# Fitting a helical minibinder to the loops of a discoidin domain

## The site

A site made of loops offers a helix no regular groove to follow. On this discoidin domain-containing protein from Burkholderiales, the loops mix aromatic rings with arginines, amides and glycine-rich backbone, so a binder must cover nonpolar surface without stranding the polar groups beside it.

The target sequence was: MITTTLRCAALAASLLPGLALATGPVSLTDQPGVSATASSCFQSADCAAGRWSAANVFDNLAYVAGIGGNAWNAGTWASALAPAWVRVDLGRLAQIDSVVLRFTDNQGGWNGYENLYELRGSADGQAWQLLGSGALVDITGNADALTDTYQWASGAQPTLRLLEYRVVGGRHWAALDEMDVTGTAVSAVPEPGAWALMAAGLGLLGLRAQRSRLARAGR

The 65-residue starting minibinder was: MLSEEKQEILKDFLGQFEQIAKGFEKVRSENPEGDPEFEKILISMAKNNLKDFLKAFGLPPIDLF

This is the structural model for those sequences.
């Protein structure tokens, strides 16, 4: 009983320094707890799953022409009045160092280009910040993956939880292969209640285990 | 019988032609005098969609236009 409690405390203590040591920029879209939603998805009414679902923009699987899938596709023609969008929730607040948008090459040298798009971000899902925009032009004769990259210098990084690729016009599919976000998770001060509840919960479990052992030992 | 992967490719092929038809409707509704560049892109998309479908099913290429 005491040994089990000490092992649990030692395990918890060993994890805390690891979190403190992870201070440099990392792939935020590769972390657990990332999710995505979209305005619509081709062949999928709820965008929750399938070949063209929203989550494909962070799965690190490339779109392959002729096979399909591994990308988000809106299944609609976007306009300023009816935009098509995919939104990534990082699952945490973070300082953003870069965003890489990778476009599909699903048209044999064409891809999701020739669209007007905006990249938008939010810390809370209510106030949105324009991070950048693109007016993509068809680049015929190049079947390679195409990207747009957004970078912020030290001290200029936005602090965001949500990022949105938003197609507002153009003459091609509203689609995206990947959104790769690099940055540093913000060490949010834990809510005092959450910290207190976790500490109280762990303490109560330890005390109950200790009291149970002491009661048995008296027998 | 078609494999599950080929069934998905066939569904995508058919659905993409439906979206291309909606693209022509969009041109007509937004540009009463036409949008030749958008129509050229829609035709190119249709050709590429057919090419990719034929390749995925092991069929020889067809030059329709």
């Amino acid at each position: 009983m005491i040994t089990t409690t000490l092992r649990c405390a030692a395990l918890a203590a060993s994890l805390l320094p690891g979190l403190a040591l992870a201070t440099g920029p990392v792939s935020l879209t590769d972390q657990p707890g990332v999710s995505a939603t979209a305005s619509s998805c081709f062949q999928s009414a709820d965008c929750a799953a399938g070949r063209w679902s929203a989550a494909n923009v962070f799965d690190n699987l490339a779109y392959v022409a002729g096979i399909g899938g591994n990308a988000w596709n809106a299944g609609t023609w976007a306009s300023a009045l009816a935009p098509a969008w995919v939104r990534v929730d990082l699952g945490r607040l973070a300082q953003i160092d870069s965003v890489v948008l990778r476009f599909t090459d699903n048209q044999g040298g064409w891809n999701g280009y020739e669209n007007l798009y905006e990249l938008r971000g939010s810390a809370d899902g209510q106030a949105w910040q324009l991070l950048g925009s693109g007016a993509l032009v068809d680049i015929t004769g190049n079947a390679d993956a195409l990207t747009d990259t957004y970078q912020w210098a030290s001290g200029a990084q936005p602090t965001l939880r949500l990022l949105e690729y938003r197609v507002v016009g153009g003459r091609h599919w509203a689609a995206l292969d990947e959104m790769d976000v690099t940055g540093t998770a913000v060490s949010a001060v834990p809510e005092p209640g959450a910290w207190a509840l976790m500490a109280a919960g762990l303490g109560l479990l330890g005390l109950r285990a200790q009291r149970s052992r002491l009661a048995r030992a008296g027998r | 019988m078609l494999s599950e992967e080929k069934q998905e490719i066939l569904k995508d092929f058919l659905g993409q032609f439906e979206q291309i038809a909606k693209g022509f409707e969009k041109v007509r509704s937004e540009n009463p005098e036409g949008d030749p560049e958008f129509e050229k892109i829609l035709i190119s998309m249709a050709k590429n969609n057919l090419k990719d479908f034929l390749k995925a099913f092991g069929l020889p290429p067809i030059d329709l236009f």

All structures and binding effects described here came from computational prediction, and none was measured. Each round applied its replacements to the baseline, the best design up to that point.

At the start, binder helix 1 ran past the target's I67, R51, W52, F42 and W173 to reach W77. Helix 2 lay across the target's W77, W110, R171 and H172.

## The two helices against the aromatic loops

In round 1, the Q16F+I20V+S44K+M45I variant was predicted to bind better and became the baseline. In helix 1, F16 kept the glutamine's contacts with target F42 and W173 and added W52, while V20 still met W173. In helix 2, I45 retained target H172 and W173 but gave up W77, and position 44 exchanged a glancing contact with W110 for one with N111. Binder A56 also reached target G66. Placing a ring among aromatic residues plausibly helped, although no replacement was tested alone.

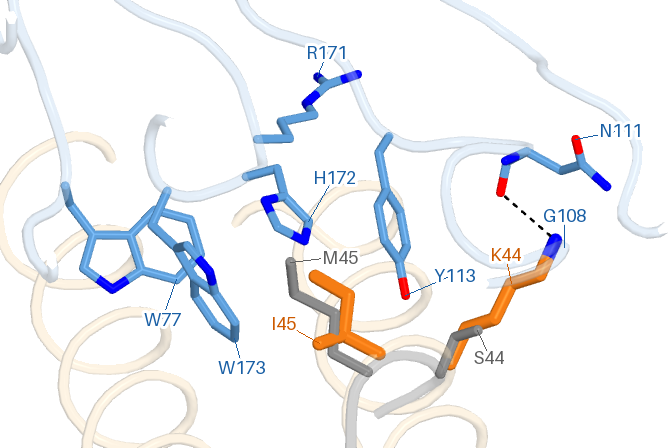
M45I and S44K near target W77, N111, H172 and W173, with old side chains gray, new ones orange and target residues blue. These views use one predicted model apiece and draw its polar contacts as dashes; the text goes by what most predictions agree on, which may be fewer bonds.

In round 2, E5L+V20Q+K26F+K44P likely made a much looser binder, and the baseline stood. The variant could not be placed reliably on the target. Binder V20 had rested on target W173 and K26 on W77, whereas E5 and K44 were peripheral. A proline within helix 2 or a polar amide against W173 could each have been responsible.

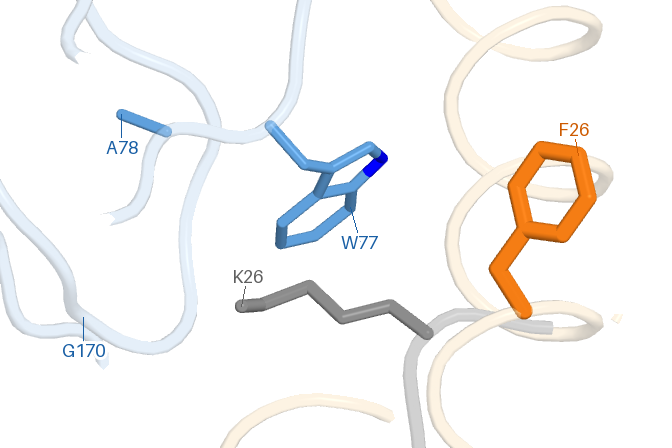
K26F, overlaid on the earlier design's pose, near target W77, A78 and G170.

For the binder carrying D12E+F38V in round 3, predicted association was strongly disfavored, with no dependable binding mode. In helix 1, D12 had lain against target F42 and W52, hydrogen bonded to Q43 and W52, and formed a salt bridge with R51. Glutamate preserved the charge but may have overshot these partners. In helix 2, valine removed the ring that had met target W77 and R171.

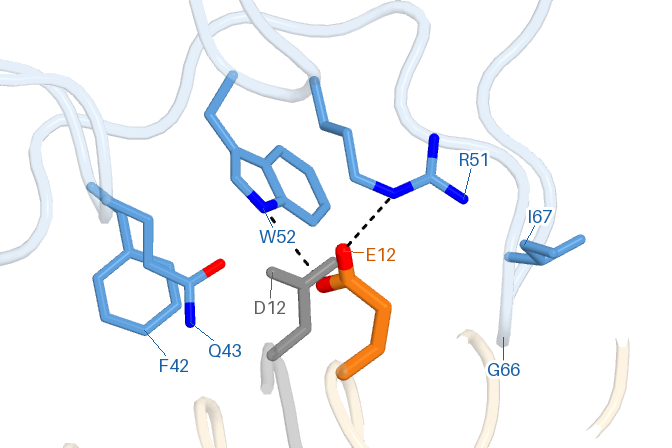
D12E near target F42, Q43, R51 and W52.

Round 4 placed E8R+K11R+K26L+I41V in the baseline, which shifted modelled binding very unfavorably and left the arrangement uncertain. Binder E8 had adjoined target R51, so an arginine there may have been repelled. However, the other replacements also altered residues in contact with the target: K11 at Q43, K26 at W77 and I41 at R171.

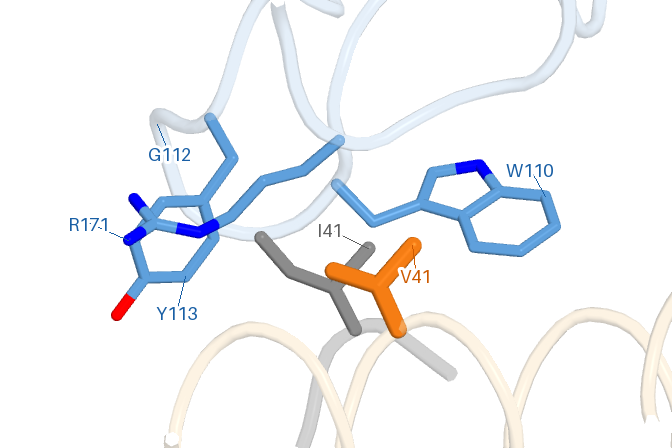
I41V near target W110, Y113 and R171.

The F16V+I45F variant of round 5 was predicted to bind far worse and was dropped. No trustworthy complex emerged. Valine was probably too short to span target F42, W52 and W173 as binder F16 had, while a rigid ring at position 45 may have crowded target H172 and W173.

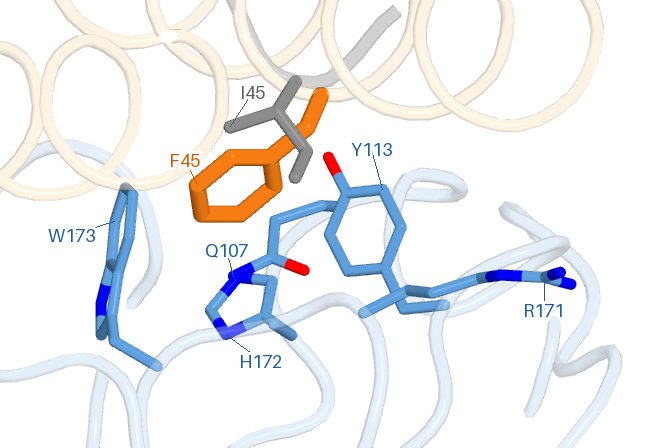
I45F, overlaid on the earlier design's pose, near target R171, H172 and W173.

In round 6, F38M alone likely made the binder much looser, and its placement became unreliable. Binder F38 had offered a flat face to the indole of target W77 and the side chain of R171. Methionine is also hydrophobic, so the loss suggested a need for the ring's shape or aromatic character.

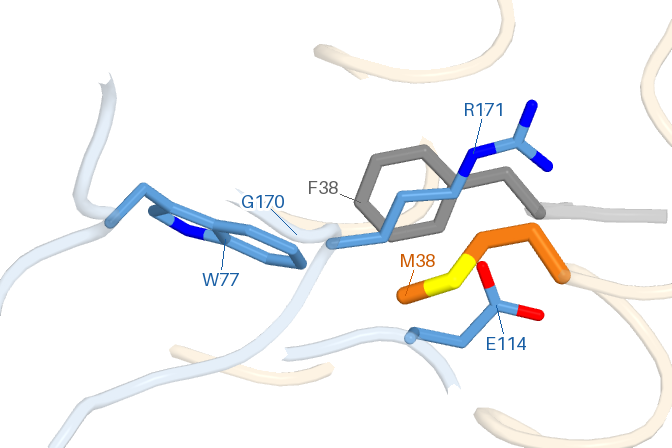
F38M near target W77, G170 and R171.

## The flanks at I67 and W77

With E5M+F38Y in round 7, computed association was disfavored relative to the baseline. Binder Y38 still contacted target W77 and R171, and M5 brushed R51 as well as I67. The decline was milder than with methionine at position 38, consistent with a preference for a ring. The contacts did not reveal whether the added hydroxyl or M5 carried the cost.

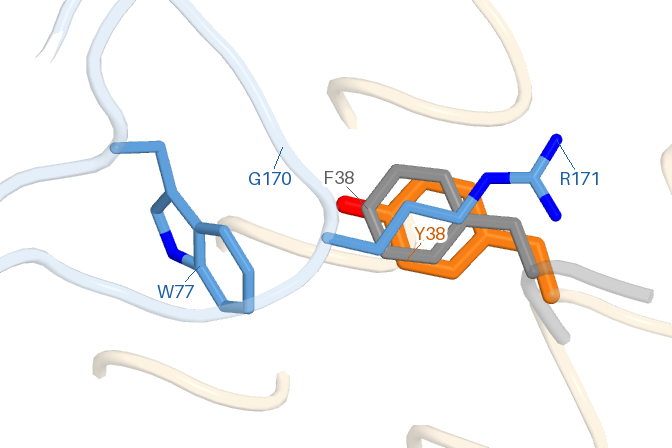
F38Y near target W77, G170 and R171.

In round 8, I9V+K26E shifted predicted binding sharply for the worse, leaving no credible orientation. Binder I9 had covered target I67, and valine would reach less far. Binder K26 had lain along target W77, where a long cationic side chain may suit the indole better than a carboxylate. The two effects could not be separated.

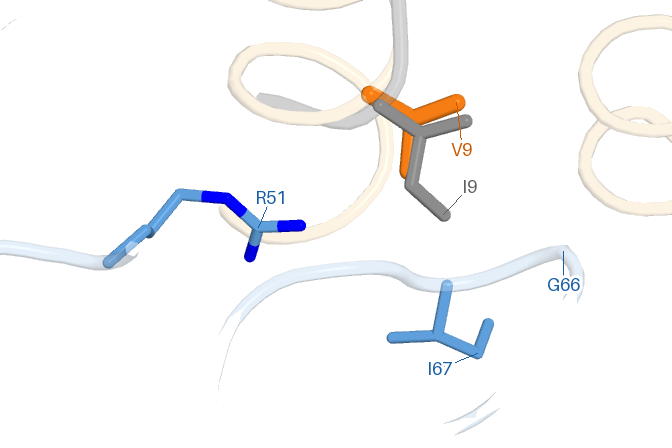
I9V near target R51, G66 and I67.

The E5F variant of round 9 bound worse in the prediction and was set aside. Near the start of helix 1, the new ring made full contact with target I67, which glutamate had only grazed. Yet binder I9 lost I67, D52 lost target A65, and A56 lost G66. The bulky side chain apparently gained its contact by displacing its neighbors from this loop.

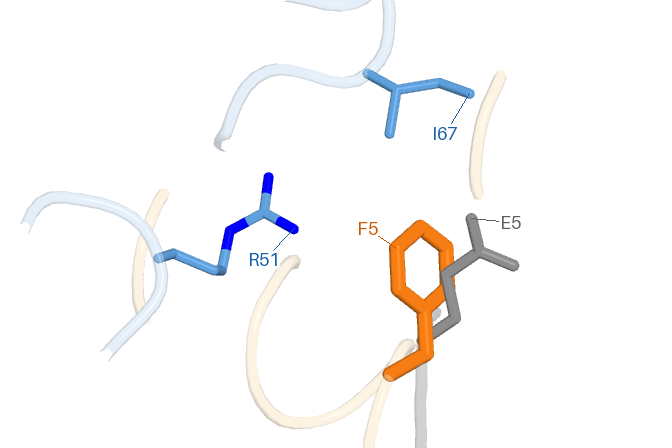
E5F near target R51 and I67.

In round 10, I9Q+F16V+G23R+N49L likely gave a far looser binder, for which no position could be assigned with confidence. The replacements put a polar group opposite target I67 and removed the binder's ring from F42, W52 and W173. They also altered binder G23 and N49, which had only skirted target W77 and W173, respectively. Any of these could have contributed.

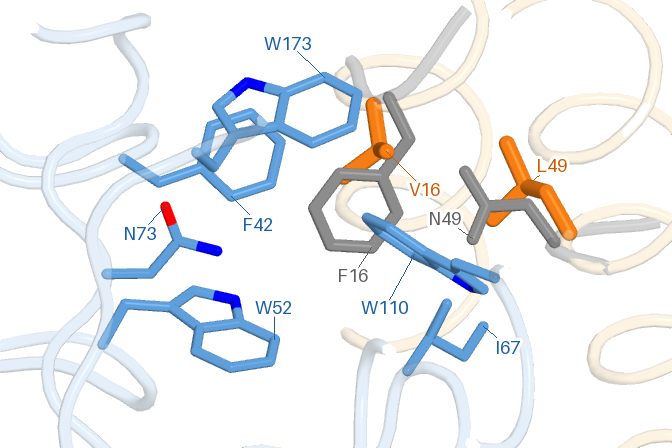
F16V and N49L near target F42, W52 and W173.

For F16W+I41T+I45V+D52P in round 11, modelled association was heavily disfavored and the geometry unresolved. Tryptophan may have been too large for the space that binder F16 filled. In helix 2, smaller residues replaced I41 at target R171 and I45 at H172 and W173, while a potentially helix-breaking proline replaced D52 beside target A65 and G66.

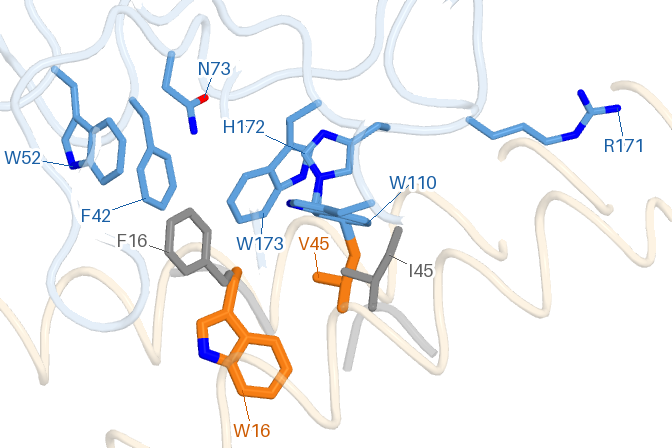
F16W and I45V near target F42, W52, H172 and W173.

In round 12, F38L+I45F moved predicted binding far below the baseline, again without a reliable complex. Leucine removed the binder's ring from target W77 and R171, and phenylalanine added bulk beside H172 and W173. Since losing the ring at position 38 had been costly by itself, this round said little about position 45.

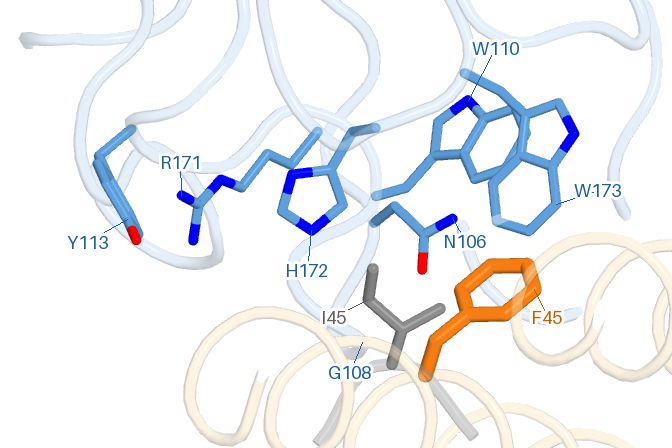
I45F near target W110, R171, H172 and W173.

The L42Q variant of round 13 was expected to bind worse and was not kept. In helix 2, glutamine gave up the leucine's contact with target W77 and hydrogen bonded to the backbone of R171. Binder K11 also settled against target Q43, and E37 against R171. These additions seemingly could not repay the loss of nonpolar cover over the tryptophan.

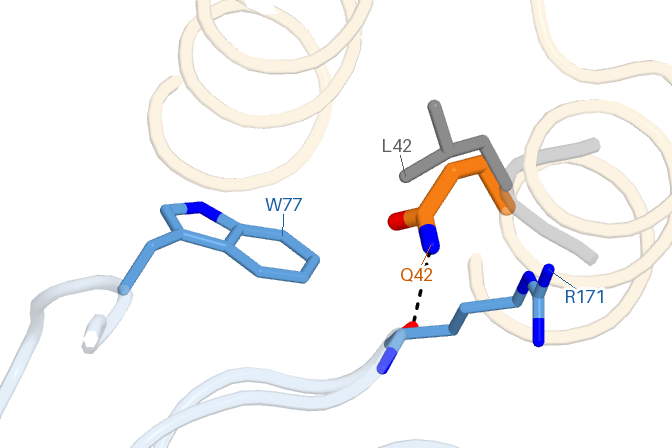
L42Q near target W77 and R171.

## The end of helix 2 and the middle of the interface

In round 14, D52N+L64I likely made a tighter binder, and both replacements were carried forward. Binder N52 kept target A65, released G66 and formed a hydrogen bond to the backbone of N106. Binder N48 bonded to that backbone too, and A56 reached target I67. Unlike aspartate, asparagine can donate a hydrogen bond to a carbonyl, which offered a plausible explanation. Position 64, in the binder's terminal loop, had no persistent target contact before or after, but an indirect contribution remained possible.

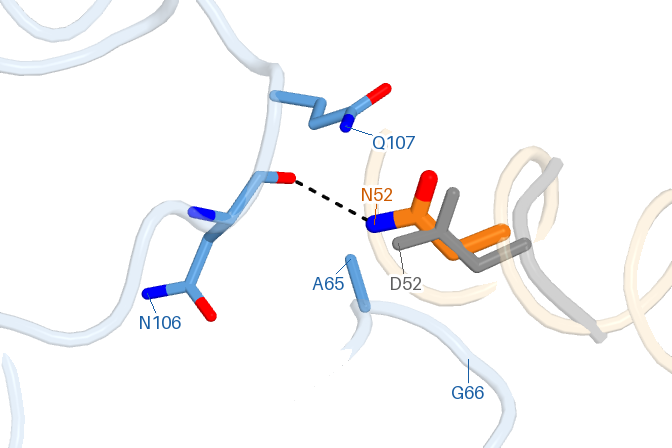
D52N near target A65, G66, N106 and Q107.

For the binder carrying Q19L in round 15, predicted association was favored, and this became the baseline. In helix 1, leucine retained target G75 and W173, preserved the backbone hydrogen bond with W77, and added contact with F42. The amide was evidently dispensable, and a nonpolar side chain probably suited these aromatic surroundings better.

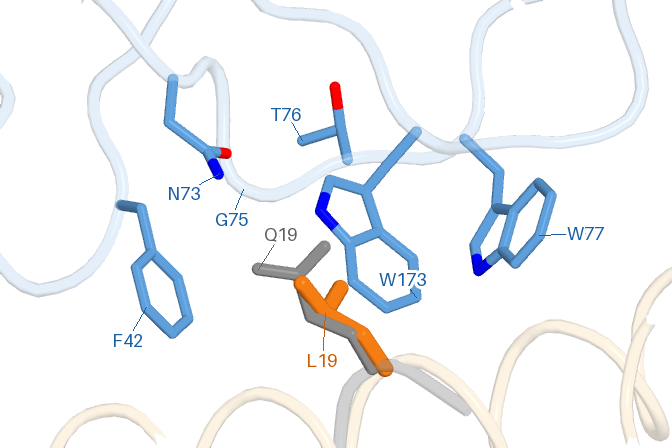
Q19L near target F42, G75, W77 and W173.

In round 16, F17M left computed binding about where it was, and the baseline retained phenylalanine. Neither residue at this helix 1 position engaged the target consistently, which probably explained the tolerance.

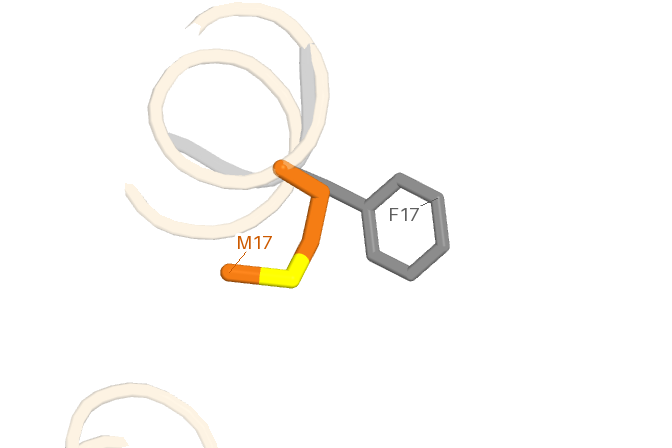
F17M, with no target residue close enough to be drawn.

The N49L variant of round 17 was predicted to bind far worse and could not be positioned reliably. Binder N49, in helix 2, had only skimmed target W173, so its contacts did not explain the size of the loss. This replacement alone could, however, have accounted for the result of round 10.

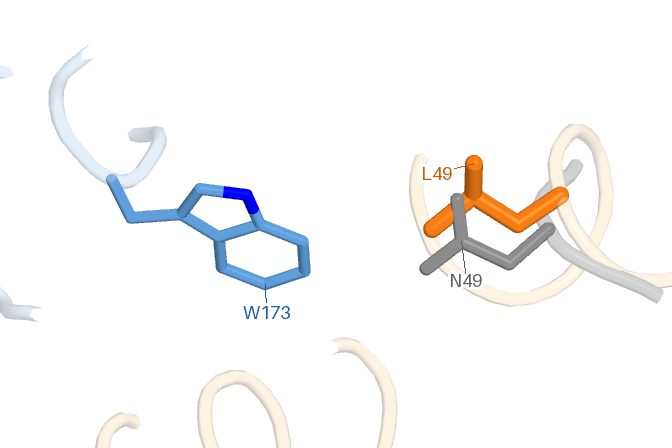
N49L, overlaid on the earlier design's pose, near target W173.

In round 18, L19F+K26Y+I45W+N52M likely loosened binding greatly, and the variant was discarded with its pose undetermined. Large rings replaced binder L19 beside target F42 and W173, K26 beside W77, and I45 beside W110, H172 and W173, possibly overfilling the interface. Methionine also lacked the amide with which binder N52 had engaged the backbone of target N106.

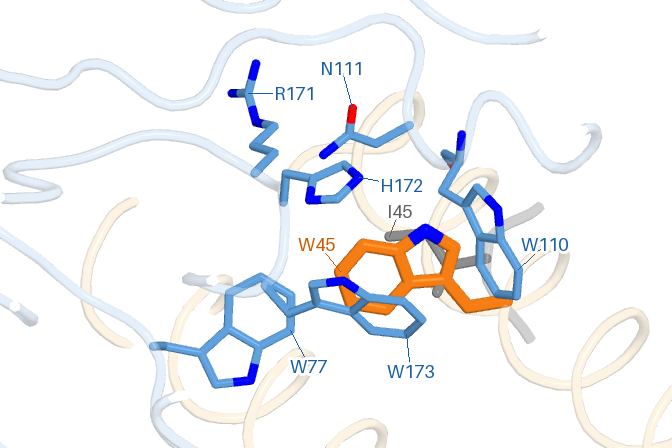
I45W near target W110, H172 and W173.

## The resulting complex

The best design was that of round 15, which carried Q16F+Q19L+I20V+S44K+M45I+D52N+L64I. It was predicted to bind far better than the starting design, through a confidently modelled interface.

Its sequence was: MLSEEKQEILKDFLGFFELVAKGFEKVRSENPEGDPEFEKILIKIAKNNLKNFLKAFGLPPIDIF

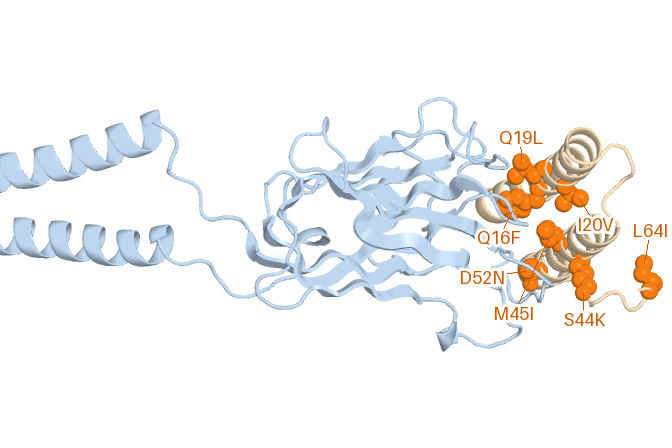
The whole final complex, with the target pale blue, the binder pale orange and side chains that differ from the start shown as orange spheres.

## What the target asked of a binder

The predictions favored closely fitted nonpolar side chains over the target's aromatic loops. Single replacements gave the clearest support: leucine at binder position 19 against target F42 and W173, phenylalanine at 38 against W77 and R171, and leucine at 42 against W77. Binder F16, V20 and I45 completed the cover around target W173, while I9 met I67 and K26 met W77, although all were varied only in combination.

Around this core, the favored design was polar. Binder D12 paired with target R51 and W52, binder N48 and N52 bonded to the backbone of target N106, and binder K51 to that of Q107. Asparagine was also preferred to leucine at binder position 49, for reasons that remained unclear.

The predictions argued against losing the ring at binder position 38, making 42 polar, or adding bulk at 5. Less directly, they discouraged large rings at 45, valine or tryptophan at 16, and prolines in helix 2. A new contact was not in itself a predicted gain when it came at the expense of an existing one.